# Recognizing a Helical Face on a RelE Toxin

A phenylalanine lies at the heart of this site, a greasy aromatic ring on a helix whose other neighbors are largely polar or charged. It belongs to a RelE-family addiction module toxin from Lactobacillaceae; toxins of this family cut messenger RNA and are held in check by a partner antitoxin. The binder is a 64-residue helical miniprotein. Nothing here was measured in a laboratory: the structures are computed, and each effect is called from a structure prediction model's own confidence in the interface.

Target sequence: MERPKFRAYRRPNGRREFVDYFQSLPPKEQSKLQAVIETVEEKGIEIASRLLLVKKIDKNLYELRSRQGTDYQRALYFHVVDNDYLITHGFSKKTNRTPQREINHAIDLRAEFYRRYRSGNYERP

Starting binder: MKLSKEEFKELVYLYVRVKAMARLDRPESIAEEFKKFKEKFIKKGLIDEKVEKYFDDMKKILEQ

Predicted complex (target, then binder):
């Protein structure tokens, strides 16, 4: 089927939280997280799920999953249309459980996106 | 053998990061590191046809 394409959500002020997160990571963590994203794009969501690279968090809210060293890297994302997905933001954690504050933030950003998208006020990069 | 396993791994890591920064529309954030890494490989005599192709591909990506 169609390969998913991931992009970083851009807020109304131009900020892309995932880009800031990604750039904050050490080189090895950057390489691994990018490789995970590429694998999901190449293999598709179904295979990526079986490889434990993605996980469903809530209705139309998902998690990209990467590990390098002792830390876990996570990026929350949602589906827009066709094969287009938007990553709301990323975070690092020491445990396997996603903090509720990160889930709530992703839900807020998704709502922000849909208000703009339905009104025609979202410009893709 | 010209490239050690470790040296090849570093080259691949750089390549993956170059793709990442281009995808995120931040090629400038890795441009200096790319240049220094290539200079290091040249100085160590590690450039062959395959390695040169990796560097050429990365340069092409960064210039998009």
């Amino acid at each position: 089927m169609e390969r998913p394409k991931f992009r970083a959500y851009r807020r109304p002020n131009g900020r892309r939280e995932f880009v800031d997160y990604f750039q904050s990571l050490p080189p090895k963590e950057q390489s691994k997280l990018q490789a995970v994203i590429e694998t999901v794009e190449e293999k598709g969501i179904e295979i990526a799920s079986r490889l434990l690279l993605v996980k469903k968090i809530d209705k139309n809210l998902y998690e990209l999953r990467s590990r390098q060293g002792t830390d876990y890297q996570r990026a929350l994302y949602f589906h827009v249309v066709d094969n287009d997905y938007l990553i709301t933001h990323g975070f690092s954690k020491k445990t396997n459980r996603t903090p509720q504050r990160e889930i709530n933030h992703a839900i807020d950003l998704r709502a922000e996106f849909y208000r703009r998208y339905r009104s025609g006020n979202y410009e893709r990069p | 053998m010209k490239l050690s396993k470790e040296e090849f791994k570093e080259l691949v890591y750089l390549y993956v990061r170059v793709k990442a920064m281009a995808r995120l529309d931040r090629p400038e954030s890795i441009a200096e590191e790319f240049k220094k890494f290539k200079e290091k490989f040249i100085k160590k005599g590690l450039i062959d046809e395959k390695v040169e192709k990796y560097f050429d591909d990365m340069k092409k990506i960064l210039e998009q």

The phenylalanine is target Phe22. Near it on the target are Phe18 and Val19, then a polar stretch through Gln23, Pro27, Lys28, Gln30, Ser31 and Gln34, and an acidic edge at Glu38 and Glu41. Target Arg16 adds positive charge from a loop. The binder meets this surface mainly with its first helix. In the starting model, binder Leu24 lies against Phe18, Val19 and Phe22, while binder Lys19 and Arg23 form salt bridges with Glu38 and Glu41. The starting design is the first running best.

## Trial 1: Arg17Gln + Arg23Tyr

Once Arg17Gln + Arg23Tyr is made, the predicted interaction with the target is severely undermined. Both positions are on the binder's first helix. In the running best, Arg17 lies along target Pro27, Gln30 and Ser31 and hydrogen-bonds to Gln30; Arg23 hydrogen-bonds to the backbone of target Phe6 and pairs with Glu41. The variant has no reliably modelled pose, so its new contacts cannot be read. Losing two positive charges beside an acidic edge may contribute, but the two mutations are not separated. The starting design remains the running best.

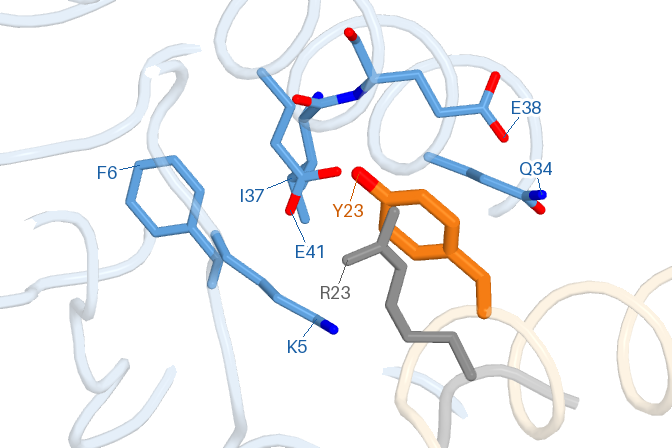
Close-up of binder Arg23Tyr, with the old side chain gray, the new one orange and the target's residues, among them Phe6, Gln34, Glu38 and Glu41, blue. The close-ups each come from a single predicted structure, whose polar contacts are dashed; a bond that most other predictions lack is treated as absent in the text.

## Trial 2: Glu28Lys

The effect of Glu28Lys on predicted binding, judged against the running best, is neutral. Position 28 is on the binder's second helix, and neither the original glutamate nor the new lysine holds a steady contact with the target. Reversing a charge probably matters little here because the side chain is remote from the interface. The mutation is not carried forward.

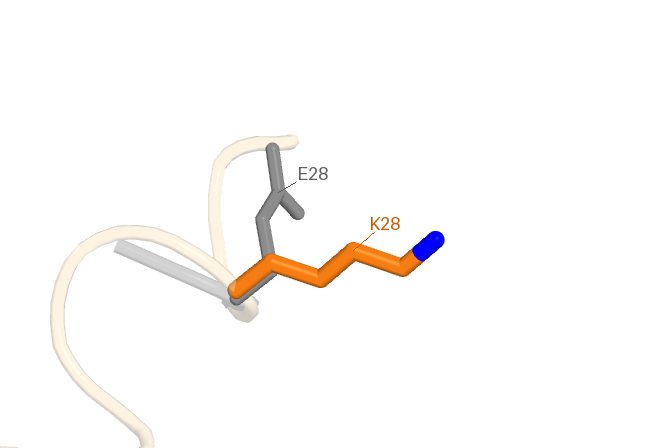
Close-up of binder Glu28Lys, where no target residue is close enough to be drawn.

## Trial 3: Ser29Gln

It is through Ser29Gln that the binder is modified, and its predicted affinity for the target falls. Ser29, also on the second helix, only grazes target Gln23 in the running best. The longer glutamine rests against that same residue more fully, so by contacts alone one might expect a gain. The contacts do not explain the loss, and they show that more touching need not mean a better predicted interface. Ser29 stays.

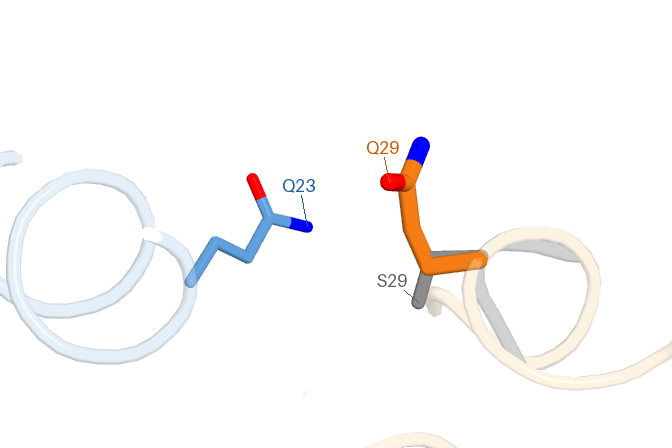
Close-up of binder Ser29Gln beside target Gln23.

## Trial 4: Val16Trp + Arg26Ile

Entry Val16Trp + Arg26Ile — predicted effect: strongly favorable for binding. On the first helix, Val16 touches target Ser31 and Gln34; Trp16 covers both and extends to Ala35 and Glu38. In the loop that follows, Arg26 lies against target Val19 and Gln23 but sits near the like-charged Arg16; Ile26 keeps only the Gln23 contact. Elsewhere, binder Tyr13 gains contact with target Lys28 and Arg23 gains a hydrogen bond to Gln34, while Met21 lets go of Gln23. Wider aromatic coverage and relief from charge repulsion are both plausible reasons, but the pair was tested together and neither change can claim the gain. Both are carried forward in the new running best.

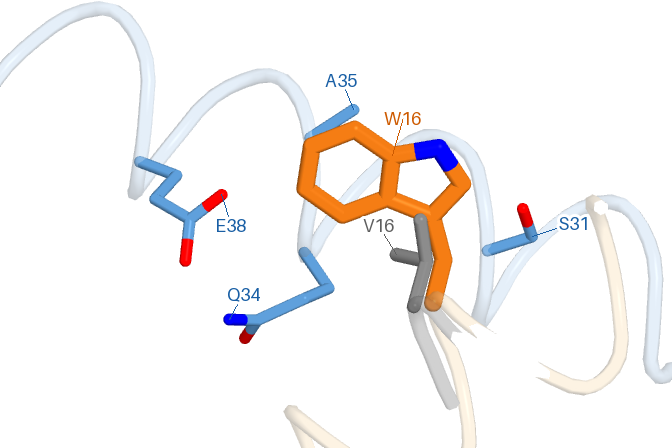
Close-up of binder Val16Trp with target Ser31, Gln34, Ala35 and Glu38.

## Trial 5: Val12His + Ala20Tyr

The Val12His + Ala20Tyr mutation severely compromises predicted affinity for the target. Both residues are on the first helix. In the running best, Val12 lightly touches target Ser31, and Ala20 nestles against Phe22 and Gln34. The model offers no dependable placement for either replacement. Tyrosine is far bulkier than alanine, so crowding near Phe22 is a reasonable suspicion, though the histidine could share the blame. The running best is unchanged.

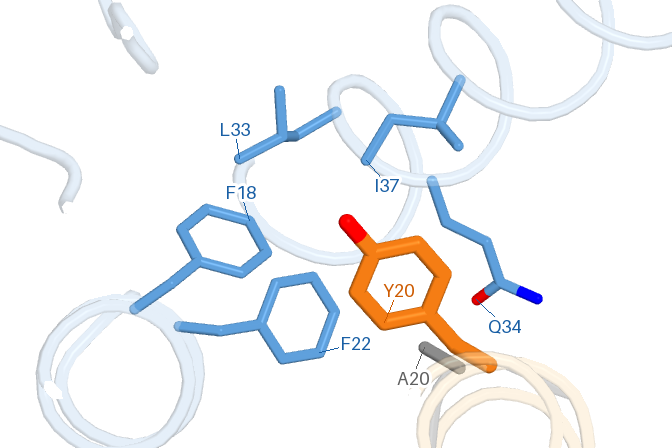
Close-up of binder Ala20Tyr near target Phe18, Phe22, Leu33, Gln34 and Ile37.

## Trial 6: Ile26Thr

Variant Ile26Thr on the binder; predicted affinity greatly decreased relative to the running best. Ile26 sits in the loop after the first helix and rests on target Gln23. With threonine the interface is no longer modelled with confidence, so no replacement contact can be described. Threonine is similar in shape to isoleucine but more polar, which suggests that the position depends on nonpolar character. Ile26 is retained.

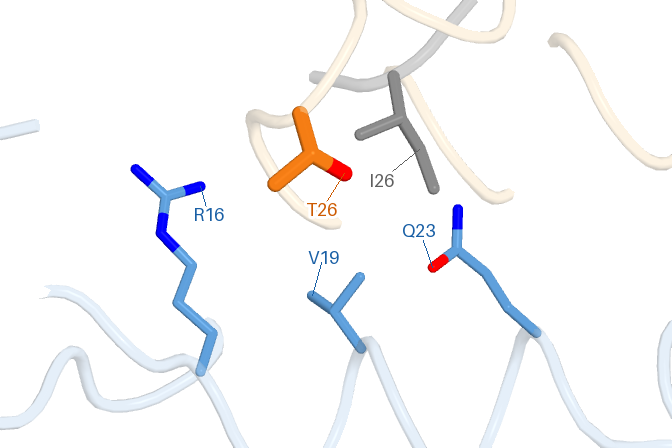
Close-up of binder Ile26Thr with target Arg16, Val19 and Gln23.

## Trial 7: Asp25Gln

Once Asp25Gln is made, the predicted interaction with the target is preserved as in the running best. Asp25, in the same loop, makes only slight contact with target Arg16. Gln25 touches Arg16 just as lightly and also brushes Arg10 and Pro125. Although aspartate and arginine carry opposite charges, so loose a contact probably contributes little, which would explain why a neutral side chain serves equally well. Asp25 remains in the running best.

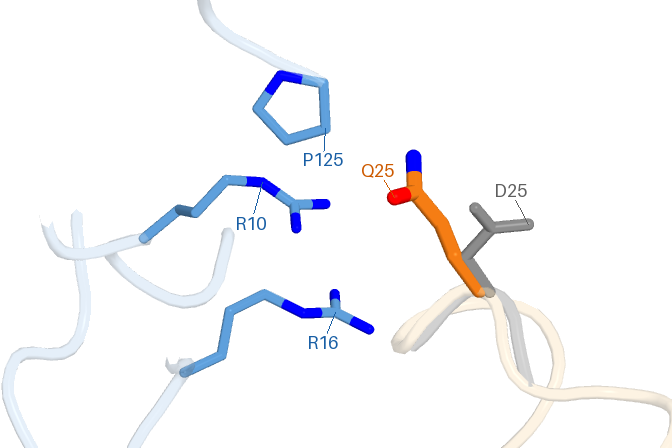
Close-up of binder Asp25Gln with target Arg10, Arg16 and Pro125.

## Trial 8: Ile26Leu

The effect of Ile26Leu on predicted binding, judged against the running best, is a reduction. Ile26 has a settled contact with target Gln23; Leu26 spreads itself thinly, skimming Arg16, Val19 and Gln23. Leucine is as nonpolar as isoleucine and has the same number of atoms, so the difference likely lies in the shape of the side chain. The loss is plain, though smaller than that predicted for threonine here. Ile26 stays.

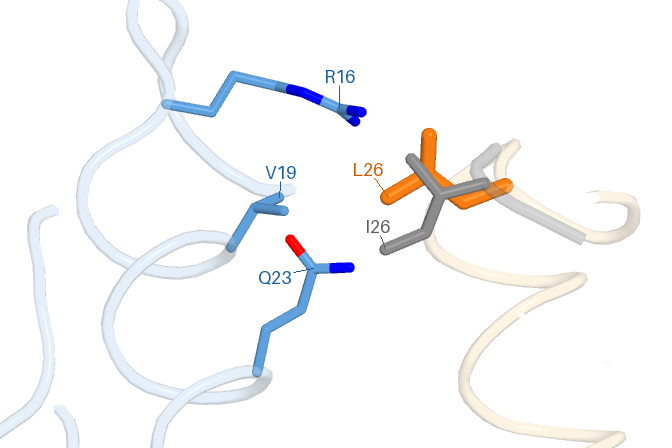
Close-up of binder Ile26Leu with target Arg16, Val19 and Gln23.

## Trial 9: Ala20Gly

It is through Ala20Gly that the binder is modified, and its predicted affinity for the target rises. Ala20 lies against target Phe22 and Gln34; with its methyl group gone, Gly20 merely skims them. Meanwhile, the neighboring binder Lys19 gains contact with Gln34. Removing bulk may let the helix settle more comfortably, an inference in keeping with the poor result of the pair that included Tyr20. Glycine usually weakens helices, so the gain is specific to this setting. Gly20 is carried forward in the new running best.

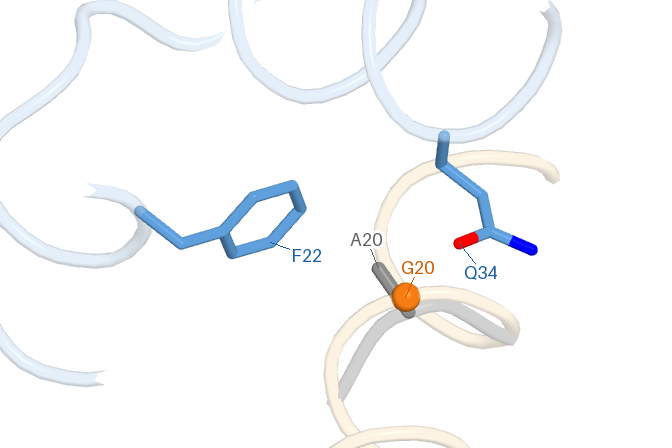
Close-up of binder Ala20Gly with target Phe22 and Gln34.

## Trial 10: Lys19Gln + Gly20Glu

Entry Lys19Gln + Gly20Glu — predicted effect: strongly unfavorable for binding. In the running best, Lys19 touches target Gln34 and forms a salt bridge with Glu38, while Gly20 passes lightly by Phe22 and Gln34. The variant's pose is too uncertain to show what replaces these contacts. Glutamine has no charge with which to keep the salt bridge, and glutamate brings bulk and negative charge close to Phe22; either could do harm, and the trial does not separate them. Lys19 and Gly20 are kept.

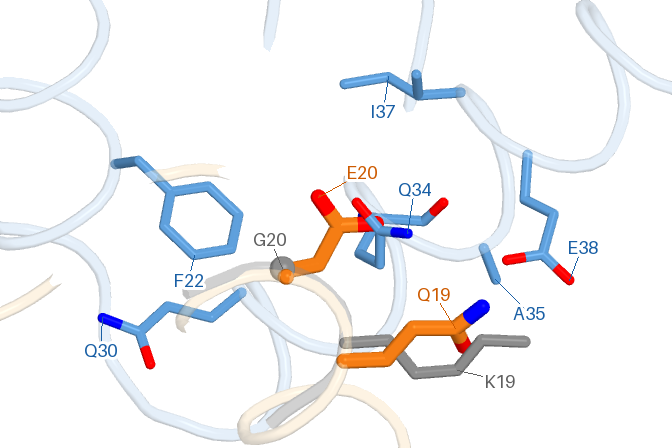
Close-up of binder Lys19Gln + Gly20Glu, laid onto the earlier design's pose, with target Phe22, Gln34 and Glu38 among the residues drawn.

## Trial 11: Asp25Tyr

The Asp25Tyr mutation severely compromises predicted affinity for the target. In the running best, Asp25 is a peripheral loop residue that just reaches target Arg16. The model gives no trustworthy position for Tyr25. Since glutamine is tolerated here, loss of the negative charge is an unlikely cause; the size of the aromatic ring is the better suspect. Asp25 is kept.

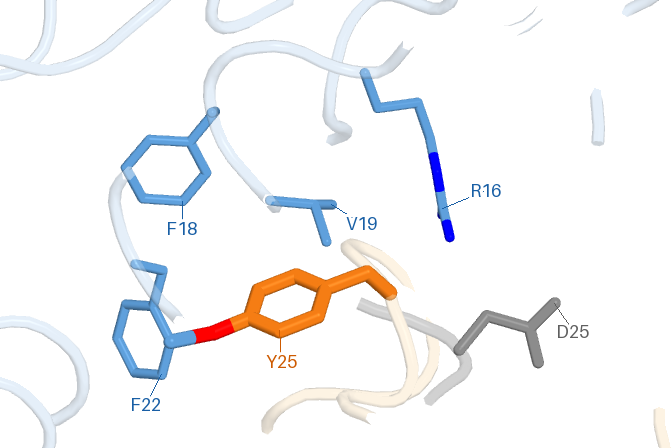
Close-up of binder Asp25Tyr near target Arg16, Phe18, Val19 and Phe22.

## Trial 12: Leu24Ala

Variant Leu24Ala on the binder; predicted affinity greatly decreased relative to the running best. Leu24, near the end of the first helix, lies against target Phe18, Val19 and Phe22, and its backbone hydrogen-bonds to Arg16. Ala24 keeps that backbone bond and the Val19 contact but loses both phenylalanines. The likely reason is lost nonpolar contact: alanine is too small to cover the aromatic pair. Leu24 is retained.

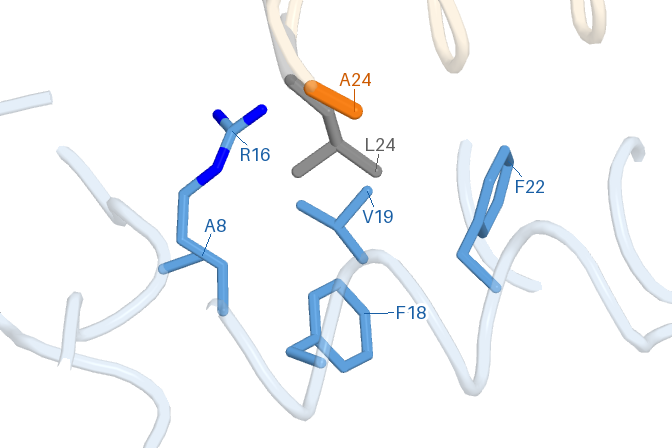
Close-up of binder Leu24Ala with target Ala8, Arg16, Phe18, Val19 and Phe22.

## Trial 13: Gly20Glu + Arg23Gln

Once Gly20Glu + Arg23Gln is made, the predicted interaction with the target is severely undermined. In the running best, Gly20 leaves room beside target Phe22 and Gln34. Arg23 is much busier: it hydrogen-bonds to the backbone of Phe6 and to Gln34, lies against Ile37 and forms a salt bridge with Glu41. The variant's contacts are not confidently resolved. Neutral glutamine cannot maintain the salt bridge, but Glu20 is present too, so the loss belongs to the pair. Neither mutation is carried forward.

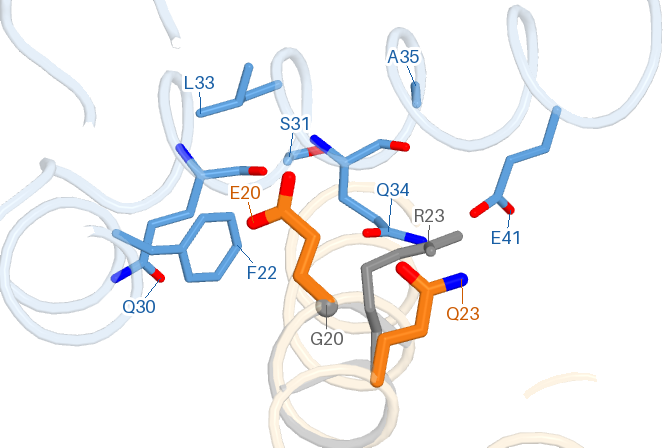
Close-up of binder Gly20Glu + Arg23Gln, laid onto the earlier design's pose, with target Phe22, Gln34 and Glu41 among the residues drawn.

## Trial 14: Tyr13Arg + Arg17Lys

The effect of Tyr13Arg + Arg17Lys on predicted binding, judged against the running best, is a large reduction. Tyr13 rests on target Lys28 and Ser31, and Arg17 on Pro27, Gln30 and Ser31, with a hydrogen bond to Gln30. In the variant the binder shifts: Arg13 just meets Glu42, Lys17 moves against Glu38, and Trp16 loses Ser31, Gln34 and Ala35. The new basic side chains may be drawn toward acidic residues at the expense of the original fit, though their separate effects are unknown. Tyr13 and Arg17 remain.

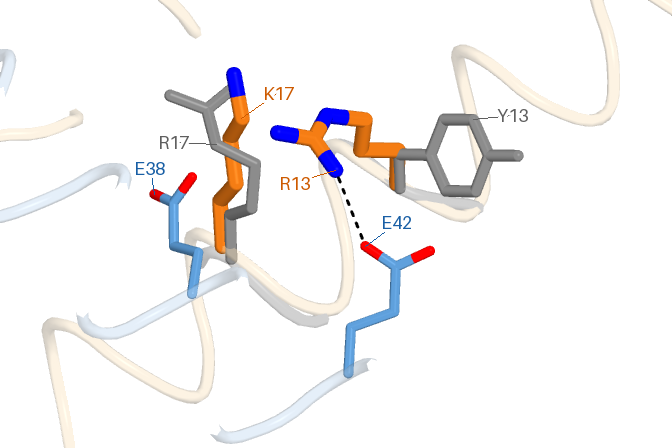
Close-up of binder Tyr13Arg + Arg17Lys with target Glu38 and Glu42, the old binder laid onto the new pose.

## Trial 15: Lys19His + Ile26Asp

It is through Lys19His + Ile26Asp that the binder is modified, and its predicted affinity for the target falls sharply. Lys19 supplies a salt bridge to target Glu38 and contact with Gln34; Ile26 supplies a nonpolar contact with Gln23. Neither replacement has a firmly modelled position. Histidine is a less dependable positive charge than lysine, and aspartate puts a charge where a nonpolar side chain sat, but the joint result cannot be divided. The running best stands.

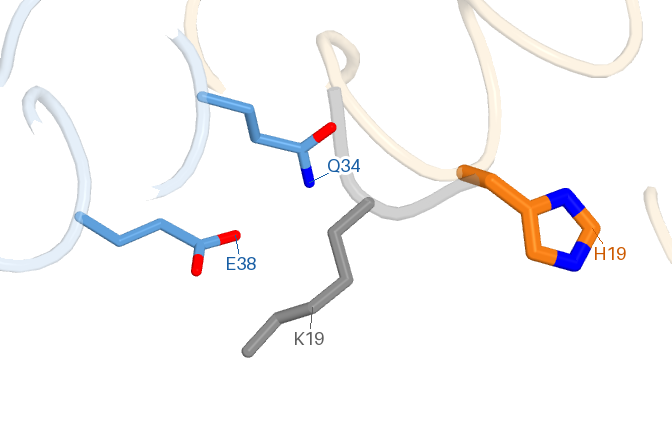
Close-up of binder Lys19His with target Gln34 and Glu38.

## Trial 16: Arg17Ser

Entry Arg17Ser — predicted effect: strongly unfavorable for binding. Arg17 combines a hydrogen bond to target Gln30 with broad contact across Pro27, Gln30 and Ser31. Ser17 still hydrogen-bonds to Gln30 but gives up the broad contact. Binder Met21 gains Gln23, while Lys19 loses its contact with Gln34. Serine is probably too short to cover this surface, and the surviving hydrogen bond does not make up for it. Arg17 is kept.

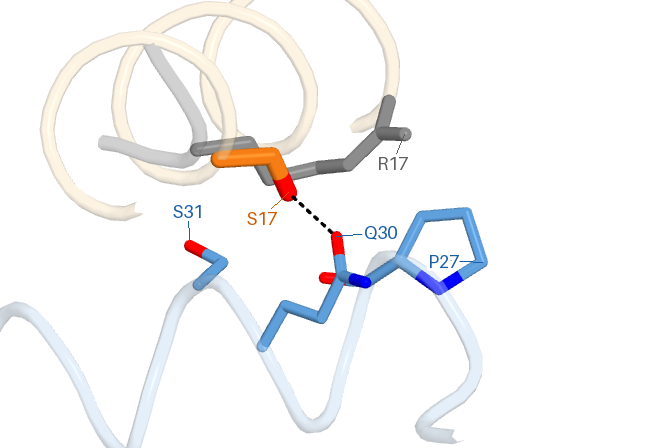
Close-up of binder Arg17Ser with target Pro27, Gln30 and Ser31.

## Trial 17: Arg17His

The Arg17His mutation severely compromises predicted affinity for the target. The arginine being replaced spans target Pro27, Gln30 and Ser31 and hydrogen-bonds to Gln30. No firm pose emerges for His17, so the fate of those contacts is unknown. Histidine can form hydrogen bonds, but it is shorter than arginine and may not reach as far. Arg17 stays in the running best.

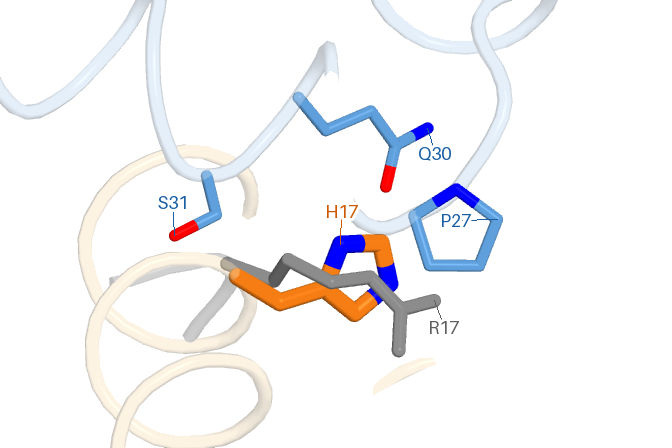
Close-up of binder Arg17His, laid onto the earlier design's pose, with target Pro27, Gln30 and Ser31.

## The resulting design

The overall best is the design reached with Ala20Gly, which also carries Val16Trp and Arg26Ile. Its interface is confidently modelled, and its predicted binding is far better than that of the starting design.

Final binder: MKLSKEEFKELVYLYWRVKGMARLDIPESIAEEFKKFKEKFIKKGLIDEKVEKYFDDMKKILEQ

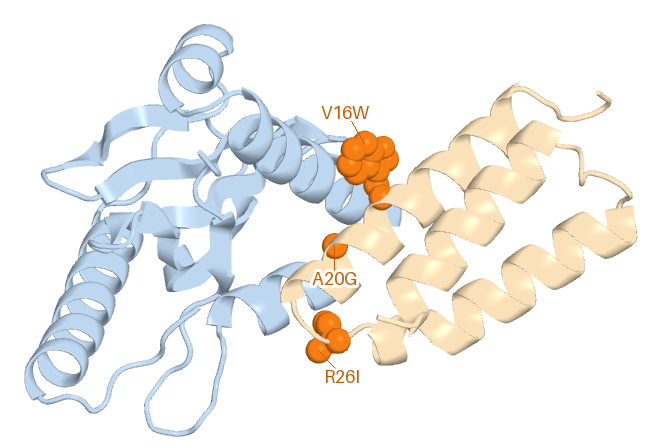
The whole final complex, with the target pale blue, the binder pale orange and the side chains that differ from the start shown as orange spheres.

## What this target wants from a binder

The predictions favor a first helix that matches each part of the toxin's surface with a different kind of side chain. Around target Phe18, Val19 and Phe22, binder position 24 needs a sizeable nonpolar residue; leucine serves, and alanine falls far short even with its backbone hydrogen bond intact. Nearby position 20 calls for the opposite, very little bulk. Glycine is predicted to improve on alanine, while tyrosine and glutamate appear only in pairs that fail.

Along the polar stretch, position 17 favors arginine, which joins reach with hydrogen bonding. Serine and histidine each fare far worse alone, and glutamine and lysine do so in pairs. Tryptophan at position 16 offers broad cover over Ser31, Gln34, Ala35 and Glu38, but its benefit was never separated from that of Ile26. Tyr13 appears useful beside Lys28 and Ser31, though it was tested only together with a change at position 17.

Toward Glu38 and Glu41, the models favor keeping positive charge at positions 19 and 23. Every replacement there does badly, but always alongside a second mutation, so this advice rests partly on the salt bridges themselves.

In the loop, position 26 favors isoleucine: leucine is worse and threonine much worse. Position 25 accepts aspartate or glutamine but not tyrosine. On the second helix, position 28 appears indifferent to charge, whereas Ser29 is best left alone. The things to avoid are bulk at position 20, a shortened side chain at 17 or 24, polarity at 26, and the assumption that an added contact is always an added benefit.